Interface substitutions in an antibody Fv against a Fusarium DUF2383 protein

The starting design was an antibody Fv for which modelling found no reliable way to sit on its target, a DUF2383 domain-containing protein from the Fusarium fujikuroi species complex. Every structure and binding effect here came from computed complexes, and none was measured.

Target sequence: MNPPRIPPVNVEIDELNWFDIQRKINIINAQVNFLRRMLRDREEILQCNSPERTERAMRAFALTRRPEGDLLQAKSRVRFLLMALIGPGDFDRPRMQELLGIAERHLDLLHDEEHAYNEMMNRYLIQMEMDQMLHDEARHQANMLRGYITQLVGEVQRLQRTRQAIAA

Starting design: VH: QVQLVQSGAEVKKPGASVKVSCKGSGYSFKNYAIHWVRQAPGQRLEWIGEIRPYRGKTRYNQKFKGRVTLTVDISASTAYMELSSLRSEDTAVYYCARYNGFIRAFDIWGQGTLVTVSS VL: DVVMTQSPLSLPVTPGEPASISCRSSQSLLYGDYPSFLNWYLQKPGQSPQLLIYGASKRDSGVPDRFSGSGSGTDFTLKISRVEAEDVGVYYCMQDLHFRITFGQGTKVEIK

Predicted structure:
Amino acid sequence: MNPPRIPPVNVEIDELNWFDIQRKINIINAQVNFLRRMLRDREEILQCNSPERTERAMRAFALTRRPEGDLLQAKSRVRFLLMALIGPGDFDRPRMQELLGIAERHLDLLHDEEHAYNEMMNRYLIQMEMDQMLHDEARHQANMLRGYITQLVGEVQRLQRTRQAIAA
Amino acid sequence: QVQLVQSGAEVKKPGASVKVSCKGSGYSFKNYAIHWVRQAPGQRLEWIGEIRPYRGKTRYNQKFKGRVTLTVDISASTAYMELSSLRSEDTAVYYCARYNGFIRAFDIWGQGTLVTVSS
Amino acid sequence: DVVMTQSPLSLPVTPGEPASISCRSSQSLLYGDYPSFLNWYLQKPGQSPQLLIYGASKRDSGVPDRFSGSGSGTDFTLKISRVEAEDVGVYYCMQDLHFRITFGQGTKVEIK
């Protein structure tokens, strides 16, 4: 969203009385105050919605990832127990069935955890992209506002010098 | 907010079937298992089974094998439990619950659905 | 099936007093280096169950610190350091290690 266009002052200053110049100065100063408030809002966004904060949270979450070997070991344990149950071994079949149940539950839980981890990482990546876009937009708007404020302050200074010259 | 909202109370005759829905909202439905638990009047909680939307995998309590079917509609964020060949002893409140794999617990429960089986 | 046994089954309490609930599992709830697969739930009158404690000793988010869980393997305890009126209801332990998930009988906590 672009700030309002500010029309140039094109009236010859020598033709204006002191009071007309002061009134113009007051109008421009009111515009500057409004733009400074808008700028402060954008600067707050840049401080509060930092993509770096989201990235740090994502990196901390990544450290909670279970080692890949845990899943492979759980799969291997289930496969071993299944092969033992269908083979001609002398194992206690009720005990082996109980162990298989526990191993299968554990494997299901590891799959639950892996899926949730991947989805949370994707959610962090999406949030970080959104934070970066909001950050870039606020930065662009802040730069434009600073430029407009600088132009208007310069015009006030020019009018103040002209007013001073008239008084003299 | 994360919540599970179940379908309303049902009154059924013996031999009929009932299908209870459980709609999840406020979270990524496909990423969490849904379990079903029932509570007959004055009785303890009893686990019925589980379904994992992201894998389509189901597991059932052997007590209910052949009579219970768990399904999901991921696009509607809804799980379903269908119990057939109803008996009077199936009269209970039926709950769905979200299983949180990070803590290994049911962290969100539906409000419950009363199913009454009477002649 | 793993049998979960709670004691006592009825626990009348005076507000401000401590309360303690025991839960015993017929089989060990240990597997590898994981916390014990034991959870505690509270079912307030007319409500669905809510999670209090997971991993035998960890409080769920939003659960007051007057609730604490302890124990490992087969013997577990839930303690309420100062019972409040809002704590009335039925407390259940649950095991989540063995295939068929099972609950204790429940402990009804009520104000004297």

Numbering runs sequentially along each chain. Binder residues are marked VH or VL, and each mutant was built on and compared with the best so far, called the working design.

1. VH K30N/G101P improved predicted affinity. The Fv now had a defined pose, with VH P101 in CDR-H3 resting against target D112 and E113, while VH N30 in CDR-H1 only grazed target H115. Replacing flexible glycine with proline may have stiffened the loop in a shape that suited the helix, although neither substitution was tested alone. Both were carried forward.

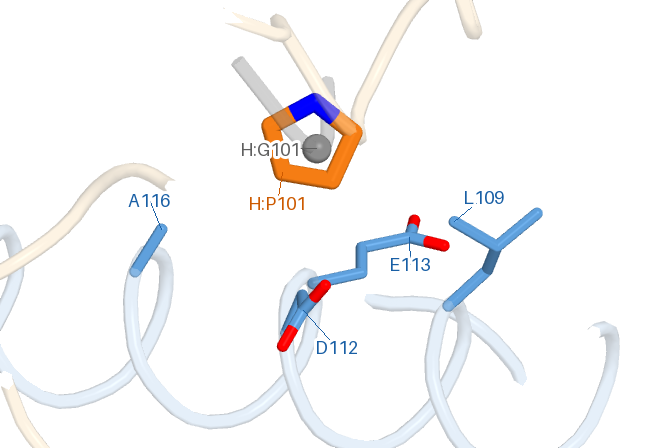
VH G101P beside target L109, D112, E113 and A116, with the old side chain gray, the new one orange and target residues blue. Each close-up shows one of several predicted models, with close polar atoms joined by dashes; the description keeps to bonds found in a majority of the models.

2. Modelled next was VL F99L, and it appeared to enhance binding. In CDR-L3, phenylalanine had made no consistent contact, whereas leucine packed against target G101 and R105. The smaller, branched side chain presumably fitted more easily there. Elsewhere, VH R52 gained a hydrogen bond to the backbone of target D108, and VH R59 exchanged its salt bridge with that aspartate for a place beside the like-charged target R105. The leucine was kept.

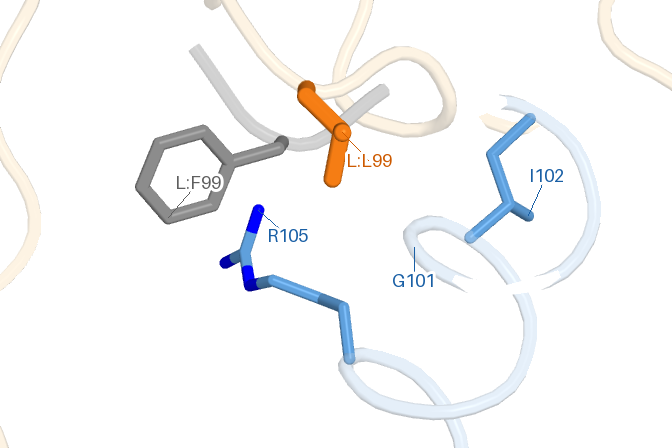
VL F99L with target G101, I102 and R105.

3. Given VH P101S with VL D96E, the model expected diminished binding. The serine still touched target D112 but lost target E113. In CDR-L3, the aspartate's salt bridge to target R105 gave way to a backbone hydrogen bond. Either loss could have mattered, as could a looser CDR-H3, and the working design stayed as it was.

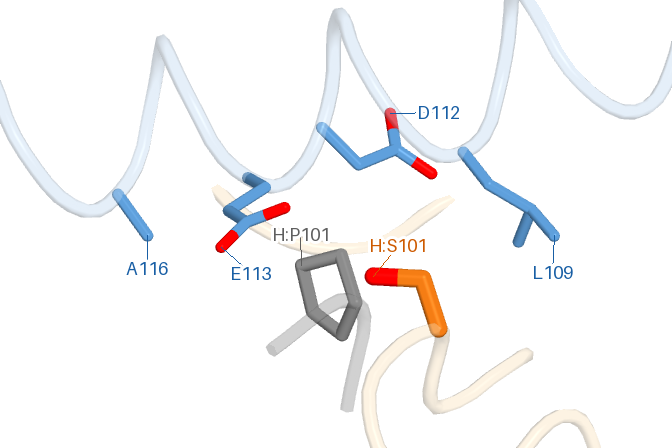
VH P101S with target L109, D112, E113 and A116.

4. Incorporating VL Y31F/L99F was predicted to reduce affinity sharply. In CDR-L1, VL F31 kept the tyrosine's packing against target I102 and H106 and also reached target R77. VL F99 gave up the leucine's contacts with target G101 and R105. Reversing the gain of mutant 2 probably explained part of the drop, leaving the cost of the missing hydroxyl unclear. Neither substitution was kept.

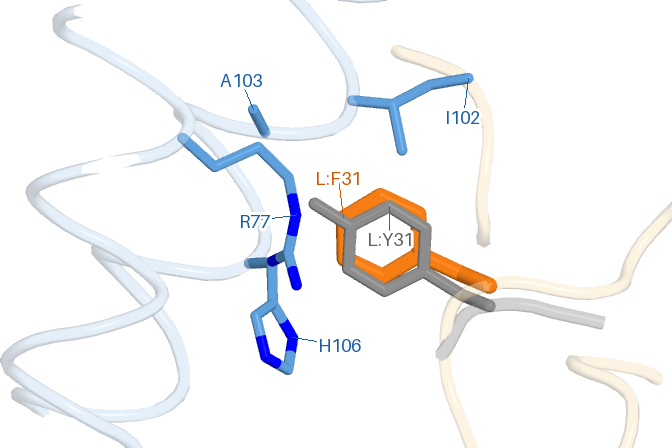
VL Y31F with target R77, I102, A103 and H106.

5. The computed effect of VH N31H/Y54F, judged against the working design, was about neutral. The histidine lost the asparagine's hydrogen bond to target H115 but packed against both target H115 and E119. In CDR-H2, the phenylalanine lost the tyrosine's hydrogen bond to target D112 and its contact with target H115. New packing on target E119, also from VH S28, may have offset these losses. The pair was not adopted.

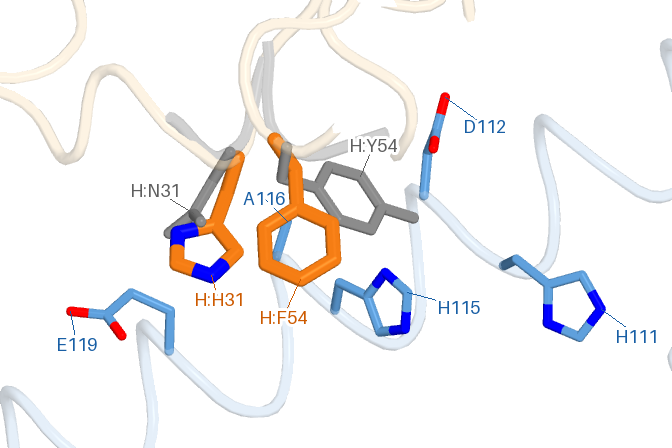
VH N31H/Y54F with target H111, D112, H115, A116 and E119.

6. Per the model, VL D96E/L99G probably impaired recognition severely. This time the glutamate retained the salt bridge to target R105, but glycine had no side chain to replace the leucine against target G101 and R105. VH R104 also lost its hydrogen bond to target H106. Lost packing and a more flexible CDR-L3 were plausible causes, though the longer acid could have contributed. The mutant was dropped.

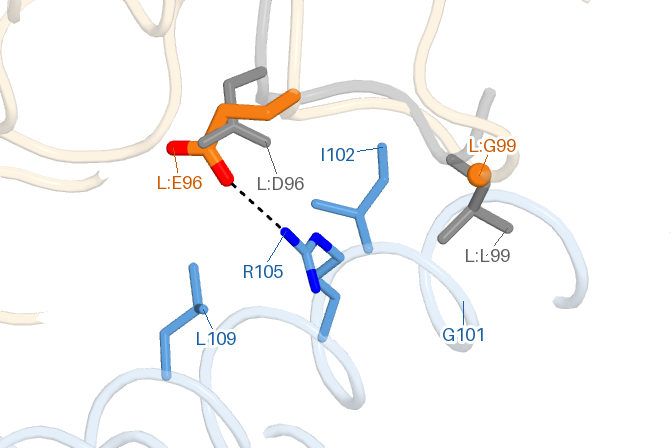
VL D96E/L99G with target G101, I102, R105 and L109.

7. As for VH N31R/R59Q, it improved predicted affinity. Where the asparagine had contacted only target H115, VH R31 lay along target A116, E119 and M120 and formed a salt bridge with the glutamate, despite approaching the positive target R123. VH Q59 in CDR-H2 made no lasting contact, so a positive charge had left the vicinity of target R105. VH S28 and N30 also gained hydrogen bonds to target E119 and H115, respectively. Better charge matching at either site could have explained the gain, and both substitutions entered the working design.

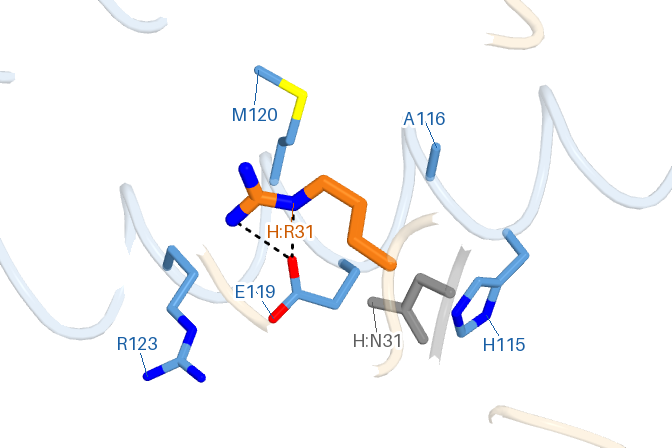
VH N31R with target H115, A116, E119, M120 and R123.

8. Here VH F102R was modelled with VL L97R, and the pair appeared to impair binding greatly. No reliable pose remained. VH F102 in CDR-H3 had covered target E113, A116, Y117 and M120, and VL L97 in CDR-L3 had rested on target I102. Both patches were largely nonpolar and probably ill suited to burying a charge. The working design was unchanged.

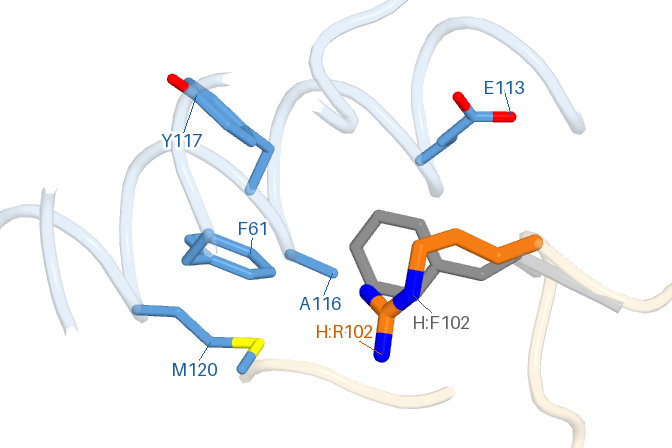
VH F102R, overlaid on the earlier design's pose, with target F61, E113, A116, Y117 and M120.

9. With VL Y31H/L97E, the model expected much weaker binding and could no longer place the Fv with confidence. In the working design, VL Y31 hydrogen bonded to target R77 and packed against target I102 and H106, while VL L97 shared the isoleucine. A smaller polar ring and a carboxylate probably covered this surface poorly. Both were discarded.

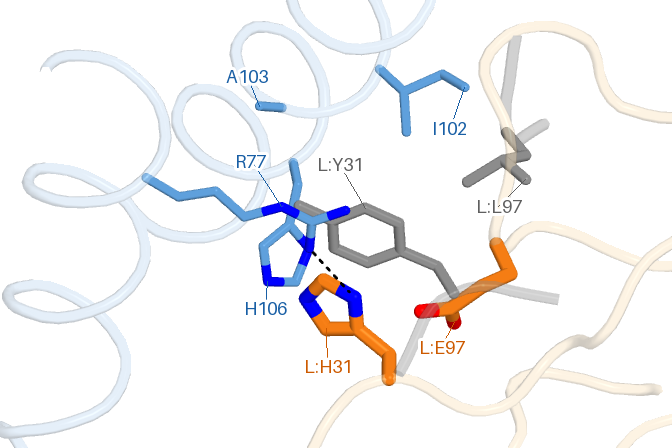
VL Y31H/L97E with target R77, I102, A103 and H106.

10. Introducing VH K57V with VL D96W was predicted to cut affinity steeply, and the pose became uncertain. Each substitution removed a salt bridge partner: VH K57 in CDR-H2 had paired with target D108, and VL D96 with target R105. Tryptophan's bulk may have added to the damage, but the two effects could not be separated. Neither went forward.

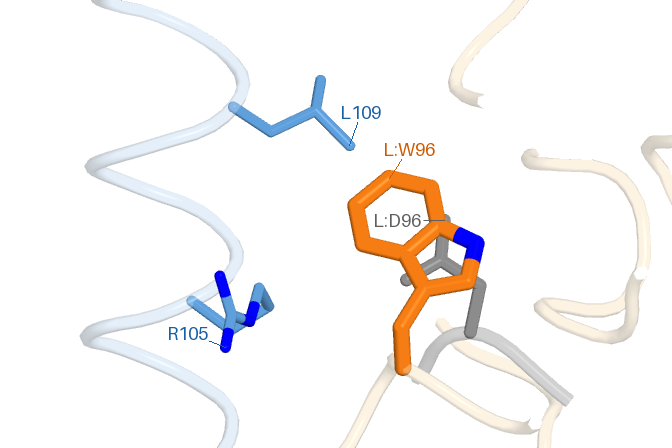
VL D96W with target R105 and L109.

11. Relative to the working design, the effect of VH Y32I with VL D96E was a large reduction in computed binding. In CDR-H1, isoleucine lost the tyrosine's contact with target A116, and nearby VH N30 lost its backbone hydrogen bond to target H115. VL E96 still bridged to target R105. That suggested a disturbed CDR-H1, although the glutamate had also been present in mutants 3 and 6. The pair was rejected.

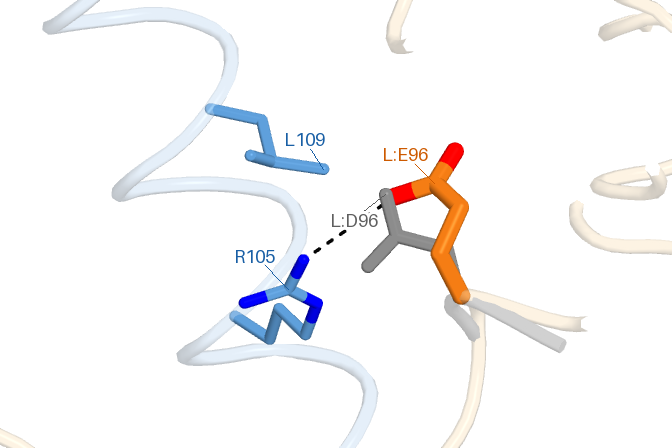
VL D96E with target R105 and L109.

12. According to the model, VH Y54T with VL Y31Q probably impaired recognition badly, leaving no dependable pose. Each tyrosine had supplied both packing and a hydrogen bond, VH Y54 bonding to target D112 and VL Y31 to target R77. The replacements were polar but probably lacked the reach and flat surface to do both jobs. The tyrosines stayed.

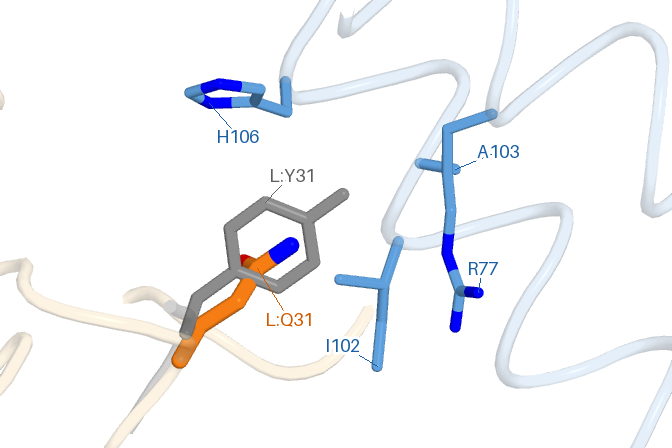
VL Y31Q with target R77, I102, A103 and H106.

13. VH R52Q weakened predicted affinity. Glutamine at this CDR-H2 position still packed on target D112 and hydrogen bonded to target D108 and D112, but the arginine's salt bridge to the latter was gone. VH E50 also ended up near both acids. As a single substitution, this suggested that the positive charge mattered, perhaps partly by offsetting repulsion between carboxylates. Arginine was retained.

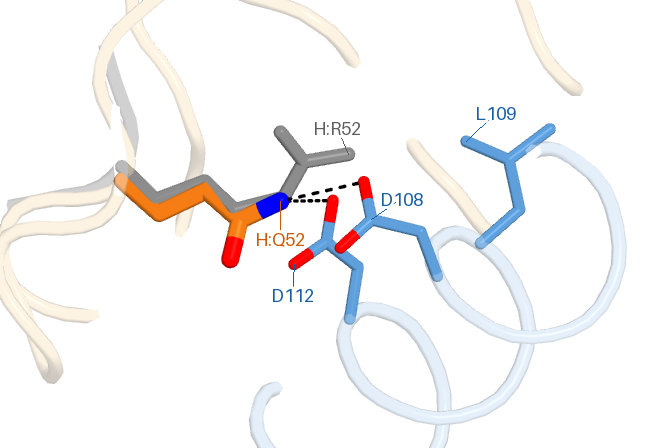
VH R52Q with target D108, L109 and D112.

14. When VH N30L/Y32V was modelled, it appeared to impair binding heavily. VH L30 lost the backbone hydrogen bond to target H115 and merely brushed target R123, while VH V32 lost contact with target A116. Target E119 also lost its bonds to VH S28 and R31. The spread of losses suggested that CDR-H1 as a whole sat less well, and the mutant was set aside.

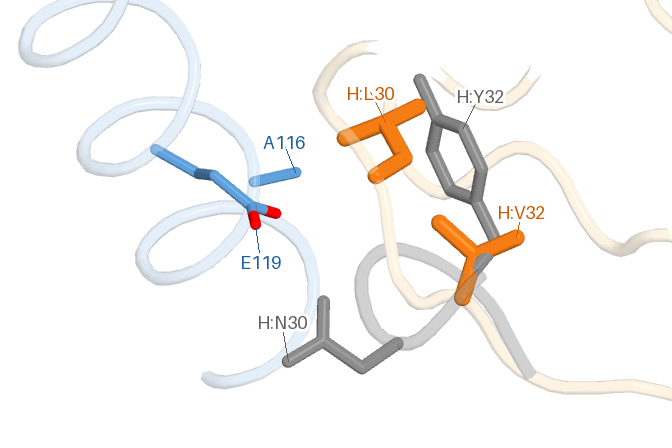
VH N30L/Y32V, with the old binder overlaid on the new pose, beside target A116 and E119.

15. Given VL Y34F, the model expected essentially unaltered binding. The CDR-L1 ring stayed against target H106, and packing on target R66 replaced a hydrogen bond to it. The hydroxyl therefore seemed dispensable, but the working design kept its tyrosine.

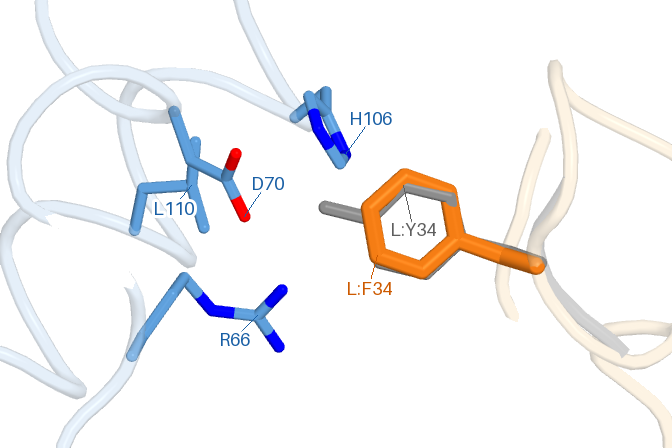
VL Y34F with target R66, D70, H106 and L110.

16. Incorporating VL Q27A was predicted to leave affinity about the same. This CDR-L1 glutamine had only skimmed target E98, and alanine made no regular contact, so there was probably little to lose. It was not carried forward.

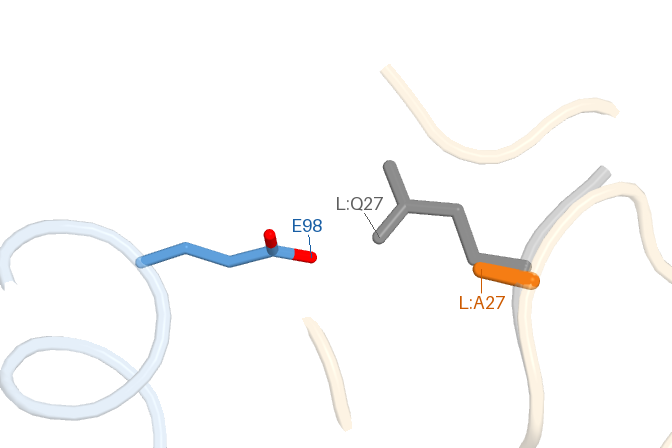
VL Q27A with target E98.

The best design overall was mutant 7, which carried VH K30N/N31R/R59Q/G101P and VL F99L. Its predicted binding was far better than that of the start, although its interface was modelled with only moderate confidence.

Final design: VH: QVQLVQSGAEVKKPGASVKVSCKGSGYSFNRYAIHWVRQAPGQRLEWIGEIRPYRGKTQYNQKFKGRVTLTVDISASTAYMELSSLRSEDTAVYYCARYNPFIRAFDIWGQGTLVTVSS VL: DVVMTQSPLSLPVTPGEPASISCRSSQSLLYGDYPSFLNWYLQKPGQSPQLLIYGASKRDSGVPDRFSGSGSGTDFTLKISRVEAEDVGVYYCMQDLHLRITFGQGTKVEIK

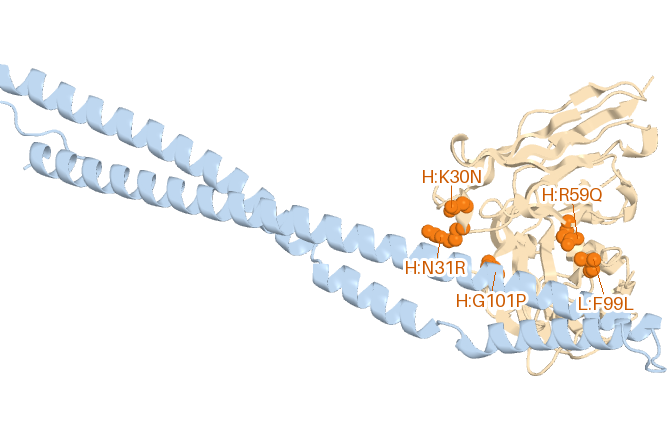
The whole final complex, with the target pale blue, the binder pale orange and side chains that differ from the start shown as orange spheres.

The predictions favored a binder that matched the charges along the target's helical face. That meant acids at VH E50 and VL D96 for target R105, bases at VH R52, R55 and K57 for target D108 and D112, and VH R31 for target E119, accompanied by neutral VH Q59. For packing, they favored proline at VH 101, an aromatic ring at VH 102 over target A116, Y117 and M120, and leucines at VL 97 and 99 around target I102 and R105. Tyrosines at VH 32, VH 54 and VL 31 completed the surface. The preferences for VL L99 and VH R52 rested on single substitutions, and the rest on paired changes or contacts alone.

The modelled interface tolerated trimming VL Q27 or removing the VL Y34 hydroxyl. It disfavored mutants that put charges on the nonpolar patches, removed the central salt bridges, lengthened VL D96, or replaced the contacting tyrosines with smaller, nonaromatic side chains.